Shaping an antibody against a bacterial DUF1059 protein

How does an antibody grip a surface where charged and greasy groups sit side by side? This site, on a bacterial DUF1059 domain-containing protein, has a helix studded with glutamates and arginines, nonpolar side chains among them, and loops with exposed backbone. Covering the nonpolar parts is useful, but any polar group buried along the way needs a partner to replace the water it loses.

Target sequence: MARQYIDCREFPSDSRCTVAISADSQEELMEAAVQHAVAVHGAKDTLEFREEVRRSMHAGTPPLKVA

Starting antibody Fv: VH: EVQLQQSGTVLARPGASVKMSCKASGYGSTDFFAHWVKQRPGQGLEWIGTIYVYTGETSYNQKFKGKAKLTAVTSASTAYMEVSSLTNEDSAVYYCTRRVPFGLIGFAYWGQGTSVTVSS VL: DVLMTQTPLSLPVSLGDQASISCRSSQSLVNSYGFNYLEWYLQKPGQSPKLLIYKASNRFSGVPDRFSGSGSGTDFTLKISRVEAEDLGVYYCFQDADGYTFGGGTKLEIK

A model of the two together, with the target as the first chain:
């Protein structure tokens, strides 16, 4: 079991989103991240988008500040 | 920084095929979607298709199925497009391009284009 | 297929003028969350296209604030408040709500 996270602070955004999402499974993390991106950022739930989300997953816990 | 470098100008005869390349550098150079766009002289832009360089999975504009074939070599960070059975209508500049980020913003990174001229 | 129609095809201007370019889609480009999947690109002579506006109204990084996009659904407008020589070229709208379609282009040129 490897905990992973996605962190909106790493991405350029016109909304200045500071959300970070963590989960113990990639499947849970993917679904949460996709739902957030669709509703908040206007993402389309496509294969292209999901592969980019997968690429952006990090092991561990989101840092307190973005480097 | 993200850059896309395309192969050079091609002069070809009708009925032949041409294979052109798009080499990526910068972050995500082995796991991105390369999109291809056609522009005939003095005309507008047409989306051809896309390939995920990491897996080789493709999606095509139906108009270009059978005409264009997209492939990739992940370790070389390079996408390829082969245009077959060339006619004068295939004479164009072909661009590769990449969306940023997550398709949320748009095609921000473009190659310089590959000019293909088909003549008898 | 989503058809994208731009008007005018050619737009002669004097430097310093305001310019307005229209794009209409055959289908709505807005989703239930209010996002419009409409982009604007500029292609200067001899260059690759450059992204100006995404999601109908958001300027891409480095794009001057004299460029603004507006509209929703099927009718969209790009405005340039004070045209400069570097703004000359062909403008394309683009949709990715359903497939990928560019408009036919609008050439911005000097009177």
């Amino acid at each position: 079991m490897a905990r992973q996270y996605i962190d909106c602070r790493e991405f350029p955004s016109d909304s200045r989103c500071t959300v970070a999402i963590s989960a113990d499974s990639q499947e849970e993390l993917m679904e949460a991240a996709v739902q957030h991106a669709v509703a908040v950022h206007g993402a389309k739930d496509t294969l292209e988008f999901r592969e980019e989300v997968r690429r952006s997953m990090h092991a561990g816990t989101p840092p307190l500040k973005v480097a | 920084e993200v850059q896309l470098q395309q192969s050079g100008t091609v002069l070809a005869r009708p009925g032949a095929s041409v294979k052109m390349s798009c080499k990526a550098s910068g972050y995500g150079s082995t796991d991105f979607f390369a999109h291809w766009v056609k522009q005939r002289p003095g005309q507008g832009l047409e989306w051809i298709g896309t390939i995920y360089v990491y897996t080789g999975e493709t999606s095509y504009n139906q108009k270009f199925k059978g005409k264009a074939k997209l492939t990739a070599v992940t370790s070389a960070s390079t996408a390829y497009m082969e245009v077959s059975s060339l006619t004068n209508e295939d004479s164009a500049v072909y661009y590769c391009t990449r969306r940023v980020p997550f398709g949320l913003i748009g095609f921000a990174y473009w190659g310089q284009g590959t000019s293909v001229t088909v003549s008898s | 297929d989503v058809l994208m129609t731009q008007t005018p095809l050619s737009l002669p201007v004097s430097l310093g003028d305001q310019a307005s370019i229209s794009c209409r889609s055959s289908q709505s480009l807005v989703n239930s969350y209010g996002f419009n999947y409409l982009e604007w690109y500029l292609q200067k002579p001899g260059q690759s296209p450059k992204l100006l506006i995404y999601k109908a109204s958001n300027r891409f990084s480095g794009v001057p604030d004299r460029f603004s996009g507006s509209g929703s659904g099927t009718d969209f407008t790009l405005k340039i408040s004070r045209v400069e020589a570097e703004d000359l070229g062909v403008y394309y709208c683009f949709q990715d709500a359903d497939g990928y379609t560019f408009g036919g282009g609008t050439k911005l040129e000097i009177k």

All structures and binding effects here are predicted by computer, and none was measured in a laboratory. Antibody residues are marked VH or VL and numbered sequentially along each chain. Each mutant is built on the incumbent, the best design so far, and its mutations carry forward only if it takes that place.

VH Tyr52Phe removes the hydroxyl from a CDR-H2 ring that rests against target Glu51. Is this mutant predicted to be the better binder?

Result: No, it is predicted to be comparable. Phenylalanine rests on Glu51 too, suggesting that the hydroxyl adds little. The starting design remains the incumbent.

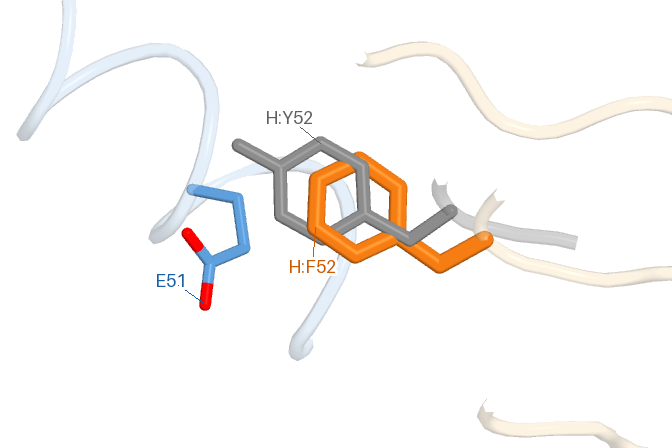
VH Tyr52Phe beside target Glu51, with the old side chain gray, the new one orange and target residues blue. Each close-up shows one of several predicted models, with close polar atoms joined by dashes; the discussion ignores those that don't recur across predictions.

In VH Asp31Ser/Tyr52Phe/Tyr54Lys/Phe102Leu, the same mutation has company. Asp31 in CDR-H1 forms a salt bridge with target Arg55, and Tyr54 in CDR-H2 has no steady contact. Phe102 in CDR-H3 lies against target Phe11, Phe49, Glu52 and Val53. Could you say whether the predicted change is favourable?

Result: Yes, favourable in the prediction, and this mutant becomes the incumbent. VH Ser31 hydrogen-bonds with Arg55, VH Lys54 grazes Glu51, and VH Leu102 retains Phe11, Glu52 and a backbone hydrogen bond to the latter. Trading aspartate for serine and adding lysine may suit the acidic helix, but no single mutation can take the credit.

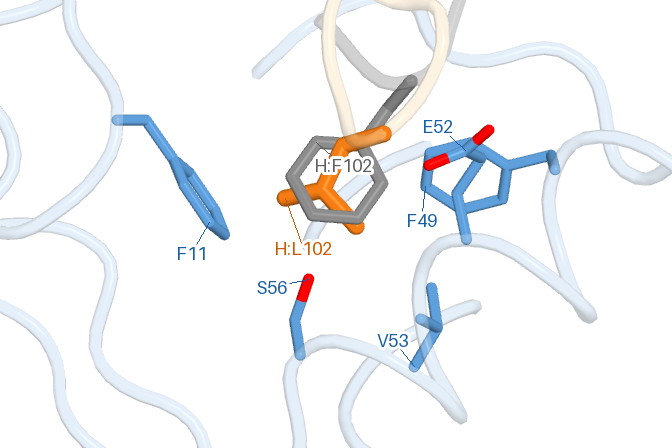
VH Phe102Leu with target Phe11, Phe49, Glu52, Val53 and Ser56.

VL Asp96Arg reverses a charge in CDR-L3, where the aspartate makes a backbone hydrogen bond with target Lys44. Should we expect it to weaken or strengthen binding?

Result: It greatly weakens predicted binding, and no reliable docked structure emerges. A long, positive side chain near Lys44 may bring both repulsion and crowding.

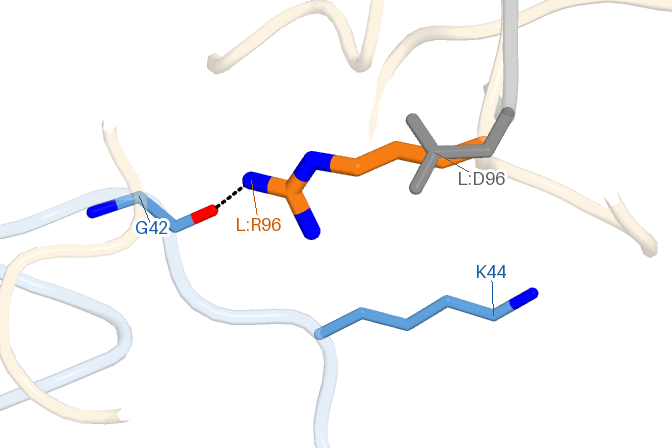
VL Asp96Arg with target Gly42 and Lys44.

VH Leu104Thr puts a smaller, more polar residue in CDR-H3, where leucine touches target His41, Ala43 and Phe49. Put plainly, is it expected to help or harm binding?

Result: Neither, really, in the model. Threonine lets go of His41 but keeps Ala43 and Phe49, which apparently suffices.

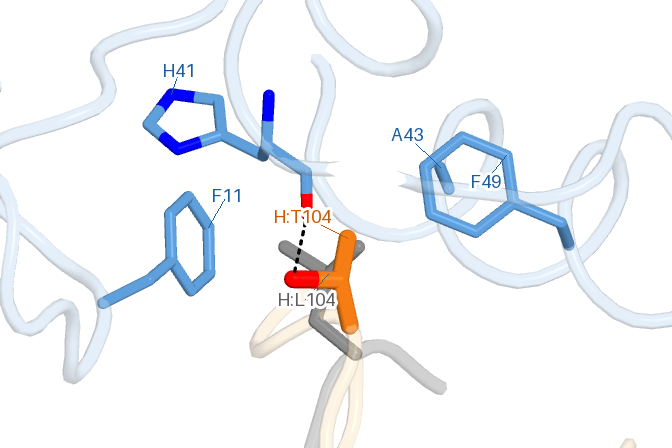
VH Leu104Thr with target Phe11, His41, Ala43 and Phe49.

VH Tyr27Arg replaces a CDR-H1 ring that leans on target Arg55. Is the mutant predicted to bind better?

Result: No, the prediction is about the same. The arginine sits near the like charge of Arg55 but hydrogen-bonds to target Ser56, and the two effects may offset each other.

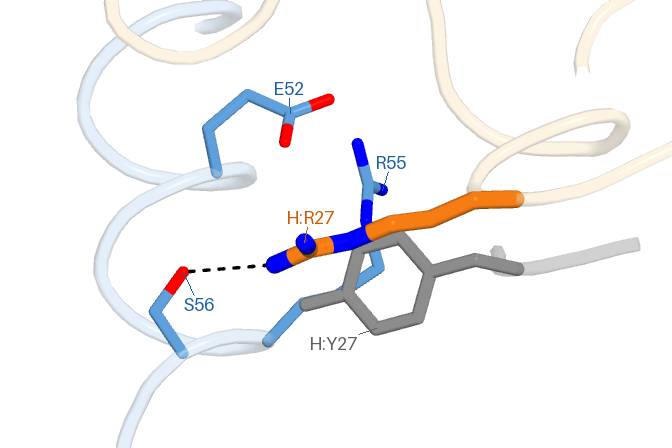
VH Tyr27Arg with target Glu52, Arg55 and Ser56.

VH Phe32Tyr/Arg99Ser comes together with VL Phe35Leu/Tyr37Arg. The old VH residues only brush target Arg55 and Glu48, respectively. In CDR-L1, Phe35 covers target Val40, His41 and Gly42, while Tyr37 lies on target Gly42 and Lys44 and hydrogen-bonds to the Gly42 backbone. Would you expect a favourable change for binding?

Result: No, it is predicted to be highly unfavourable, with no trustworthy placement on the target. Losing two rings and putting a positive charge near Lys44 are plausible causes, though the four mutations cannot be separated.

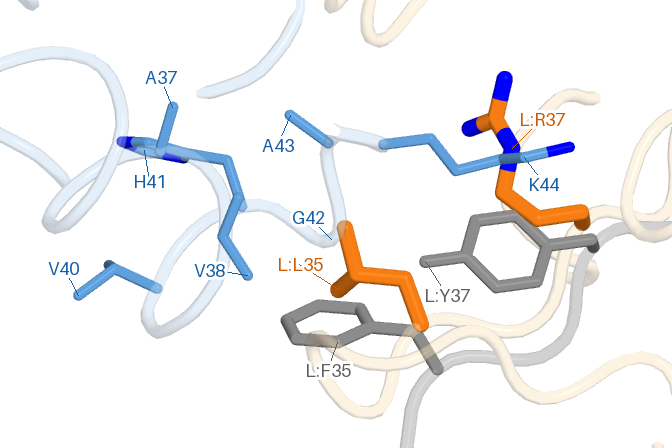
VL Phe35Leu/Tyr37Arg, laid onto the earlier design's pose, with target Ala37, Val38 and Val40 through Lys44.

VH Ser31Glu/Phe52Lys is paired with VL Tyr33Met/Ala97Glu. VH Ser31 hydrogen-bonds to target Arg55, and VH Phe52 rests on target Glu51. VL Tyr33 covers target Val38 and Ala39, while VL Ala97 just reaches target Lys44. Does modelled binding weaken or strengthen?

Result: It weakens greatly in the model. VH Lys52 gains a salt bridge with Glu51, and VL Glu97 a backbone hydrogen bond with Lys44. However, VH Glu31 brings negative charge close to Glu51, and VL Met33 hardly reaches Ala39. Repulsion and lost packing may together outweigh the new bonds.

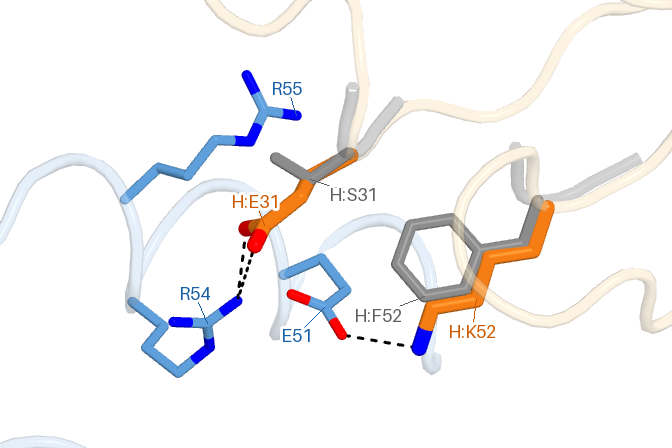
VH Ser31Glu/Phe52Lys with target Glu51, Arg54 and Arg55.

VL Tyr100His changes a CDR-L3 residue with no lasting target contact. Is that predicted to help or harm?

Result: Neither, by the prediction. Histidine makes no lasting contact either, so the interface probably feels little difference.

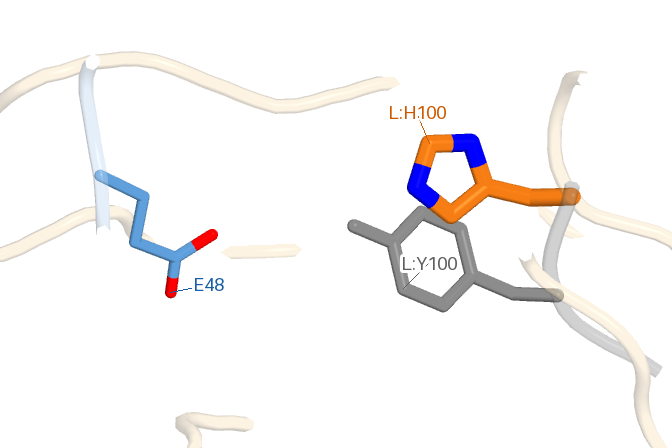
VL Tyr100His with target Glu48.

Consider VH Ser31Met/Gly103Ser/Leu104Ala with VL Tyr100Phe. VH Ser31 bonds to target Arg55, VH Gly103 skims target Glu52, and VH Leu104 touches target His41, Ala43 and Phe49. VL Tyr100 stands clear. Is this predicted to be the better binder?

Result: No, it is predicted to be worse. Of the new residues, only VH Ala104 holds a contact, with Ala43. Lost hydrogen bonds and thinner packing probably cost more than is gained elsewhere, including a salt bridge from VH Arg98 to Glu52, but the blame cannot be apportioned.

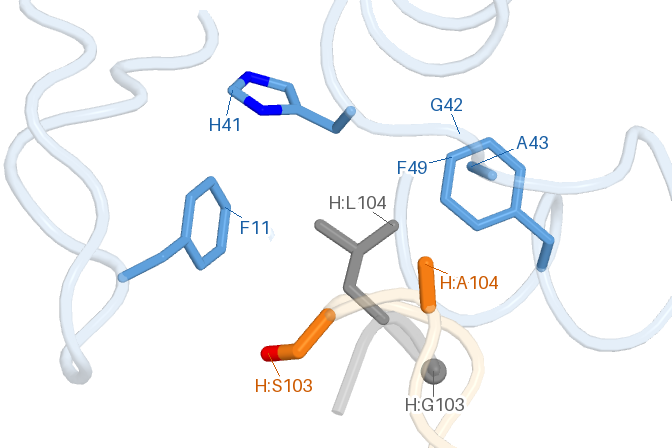
VH Gly103Ser/Leu104Ala with target Phe11, His41, Gly42, Ala43 and Phe49.

VH Tyr27Glu puts an acid in place of the ring leaning on target Arg55. Could you say whether the prediction is favourable?

Result: It is neutral for predicted binding. The glutamate forms no salt bridge or other steady contact. Since either charge is tolerated, this position seems peripheral.

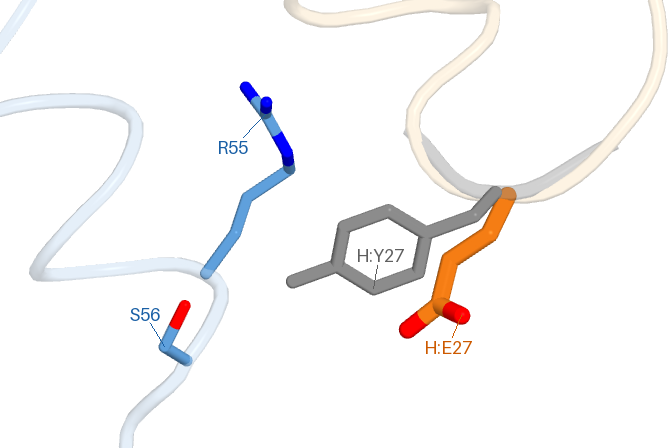
VH Tyr27Glu with target Arg55 and Ser56.

VH Phe32Tyr now accompanies VL Phe35Trp/Tyr37His/Asp96Glu. VH Phe32 brushes target Arg55, the two VL rings span target Val40 to Gly42 and Lys44, and VL Asp96 has its backbone hydrogen bond with Lys44. Will predicted binding weaken or strengthen?

Result: It weakens sharply in the prediction, leaving no dependable complex. Each mutation preserves a ring or a charge, so exact shape may matter here, though no one change can be singled out.

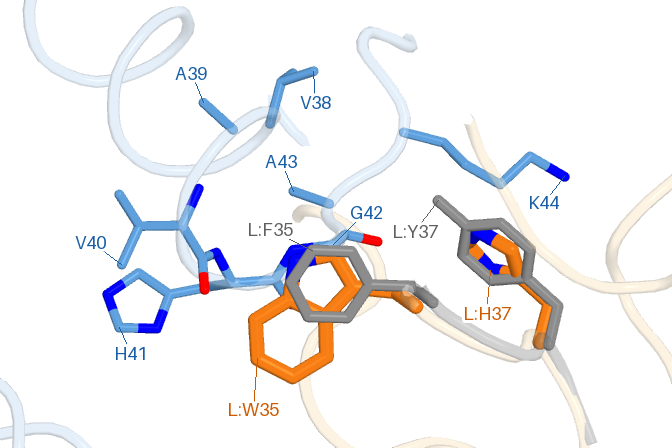
VL Phe35Trp/Tyr37His, laid onto the earlier design's pose, with target Val38 through Lys44.

VH Pro101Leu replaces a CDR-H3 proline that only grazes target Glu52. In plain terms, is it expected to help or harm?

Result: It helps predicted binding by a large margin, and the mutant becomes the incumbent. Leucine nestles against target Glu48, Phe49 and Glu52 and makes a backbone hydrogen bond with Glu52. Unlike proline, it has a backbone NH to donate, and its side chain can cover both the Phe49 ring and the glutamates' carbon stems. Both features probably contribute. Nearby, VH Phe52 gains target Leu47 and VH Ser31 packs against target Glu51, although VH Lys54 nears the like charge of target Arg54.

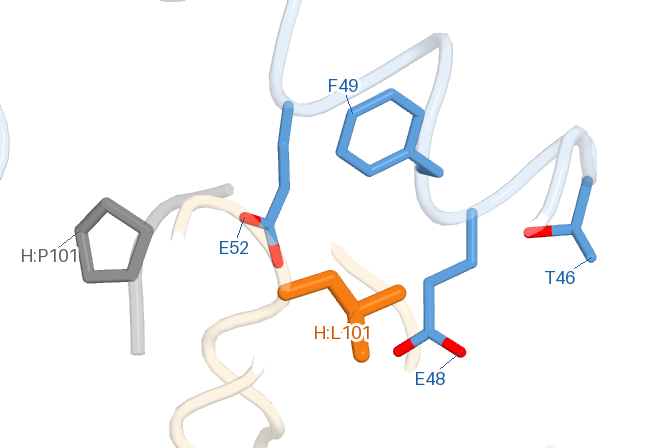
VH Pro101Leu, with the old binder laid onto the new pose, beside target Thr46, Glu48, Phe49 and Glu52.

VL Lys55Tyr alters a CDR-L2 lysine that touched target Gly42 at the start but has no steady contact in the incumbent. Is the mutant predicted to be the better binder?

Result: Yes, it is predicted to be better and becomes the incumbent. Tyrosine lies on Gly42 and hydrogen-bonds to the backbone of target His41 and Gly42. Glycine leaves its backbone exposed, which likely suits a flat ring tipped with a hydroxyl. VH Leu104 also gains a backbone-to-backbone hydrogen bond with target Pro12, while VL Asn58 loses target Asp14 and VL Ala97 loses its bond with target Lys44.

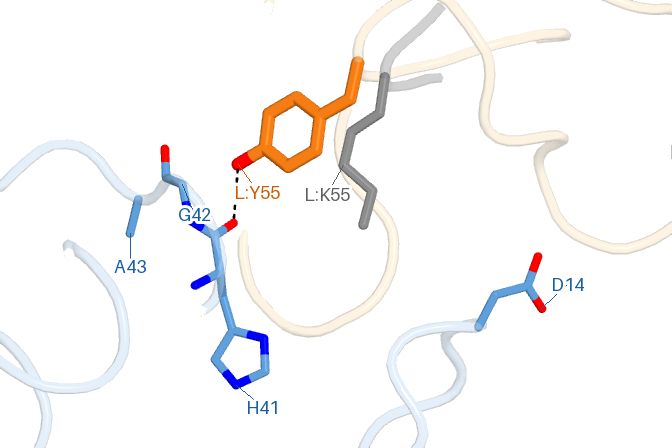
VL Lys55Tyr with target Asp14, His41, Gly42 and Ala43.

VH Phe33Asn swaps a CDR-H1 ring lying across target Leu47 and Glu48 for a small amide. Would you expect that to be favourable?

Result: No, the predicted change is unfavourable. Asparagine keeps Glu48 and adds a backbone hydrogen bond with it, but loses Leu47. Hydrogen bonds from VH Ser31 to target Glu51 and from VH His35 to Glu48 also disappear. The ring probably supplies nonpolar cover and holds its neighbours in position.

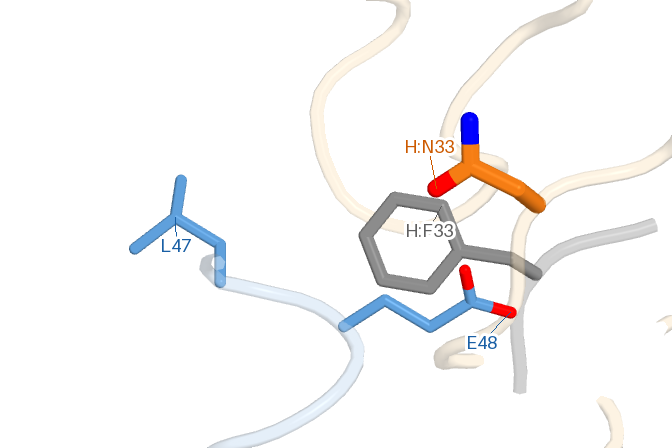
VH Phe33Asn with target Leu47 and Glu48.

VH Gly28Met/Phe32Leu/Arg99Leu is combined with the framework mutation VL Tyr54Met. All four old residues touch lightly: VH Gly28 and Phe32 at target Arg55, VH Arg99 at target Glu48 and Glu52, and VL Tyr54 at target Ser13 and Asp14. Does computed binding weaken or strengthen?

Result: Computed binding weakens greatly. VH Leu32 meets target Glu51 and VH Leu99 meets Glu48, but the antibody shifts, separating VH Tyr27 from Arg55 and breaking the VH Ser31 bond to Glu51. Some of the replaced residues may support loop shape, though which ones is unclear.

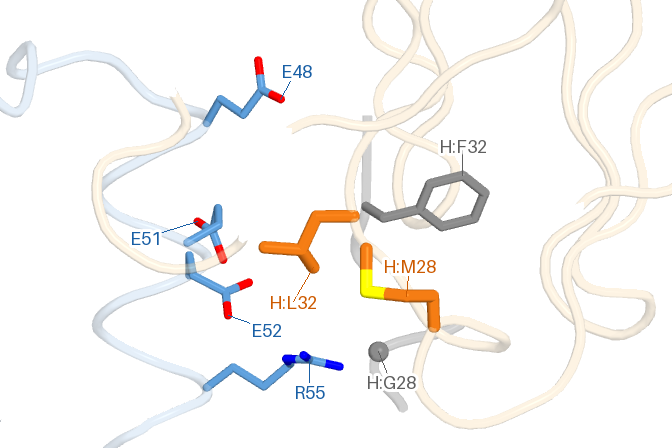
VH Gly28Met/Phe32Leu with target Glu48, Glu51, Glu52 and Arg55.

VL Phe35Ser removes the ring covering target Val40, His41 and Gly42. Is it expected to help or harm binding?

Result: It badly harms predicted binding, and no credible bound arrangement is found. Serine is probably too small and polar to cover this patch. The mutants carrying leucine or tryptophan here fit a need for phenylalanine's shape, but both had other changes.

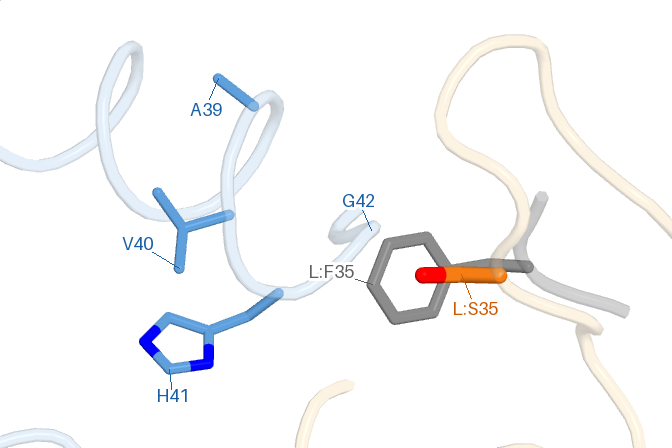
VL Phe35Ser with target Ala39, Val40, His41 and Gly42.

VL Tyr33Phe removes the hydroxyl from the CDR-L1 ring on target Val38 and Ala39. Is this predicted to be the better binder?

Result: No, it is predicted to be comparable. Phenylalanine keeps Ala39 and loses Val38, suggesting that the hydroxyl and the Val38 contact are dispensable.

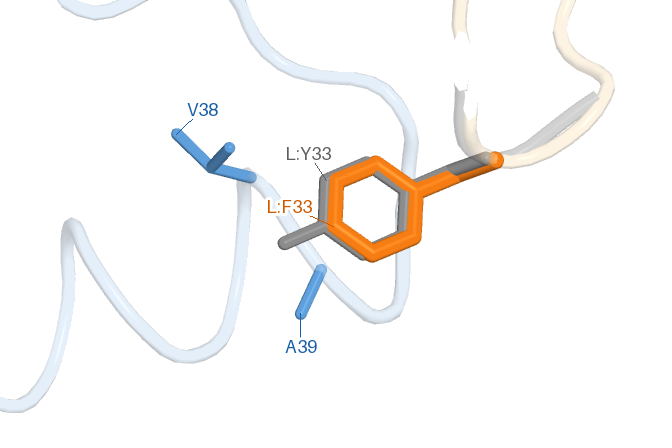
VL Tyr33Phe with target Val38 and Ala39.

The best design overall carries VH Asp31Ser/Tyr52Phe/Tyr54Lys/Pro101Leu/Phe102Leu and VL Lys55Tyr. It is predicted to bind far better than the start, with a confidently modelled interface.

Final antibody Fv: VH: EVQLQQSGTVLARPGASVKMSCKASGYGSTSFFAHWVKQRPGQGLEWIGTIFVKTGETSYNQKFKGKAKLTAVTSASTAYMEVSSLTNEDSAVYYCTRRVLLGLIGFAYWGQGTSVTVSS VL: DVLMTQTPLSLPVSLGDQASISCRSSQSLVNSYGFNYLEWYLQKPGQSPKLLIYYASNRFSGVPDRFSGSGSGTDFTLKISRVEAEDLGVYYCFQDADGYTFGGGTKLEIK

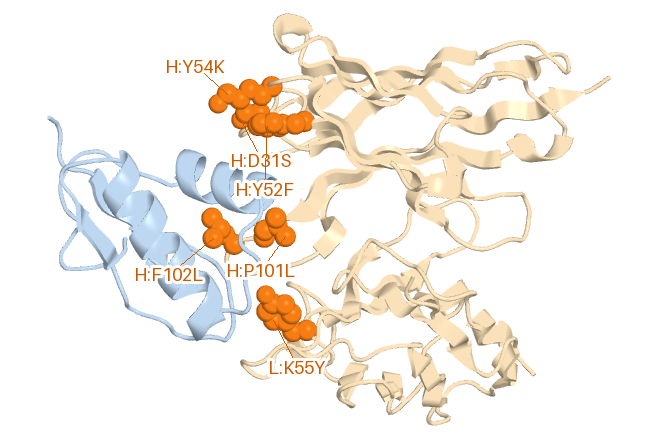
The whole final complex, with the target pale blue, the antibody pale orange and side chains that differ from the start as orange spheres.

What, then, does this target want? Along its charged helix, the predictions favor nonpolar packing backed by hydrogen bonds. Leucine at VH 101 gives the clearest gain, at target Glu48, Phe49 and Glu52. Leucine at VH 102 continues onto target Phe11 and Val53, and rings at VH 33 and 52 cover target Leu47. Serine at VH 31 and lysine at VH 54 end up bonding to target Glu51, the serine also to target Arg55, though neither was tested alone.

Around target Gly42, the predictions favor aromatic rings: phenylalanine at VL 35, and backbone-bonding tyrosines at VL 55 and probably VL 37. They also favor keeping aspartate at VL 96, near target Lys44. There is more latitude at VH 27 and VL 100, and threonine at VH 104 or phenylalanine at VL 33 is tolerated. The changes to avoid, in these predictions, are small polar replacements for VL Phe35 or VH Phe33, arginine at VL 96, and wholesale replacement of residues merely because they touch the target lightly.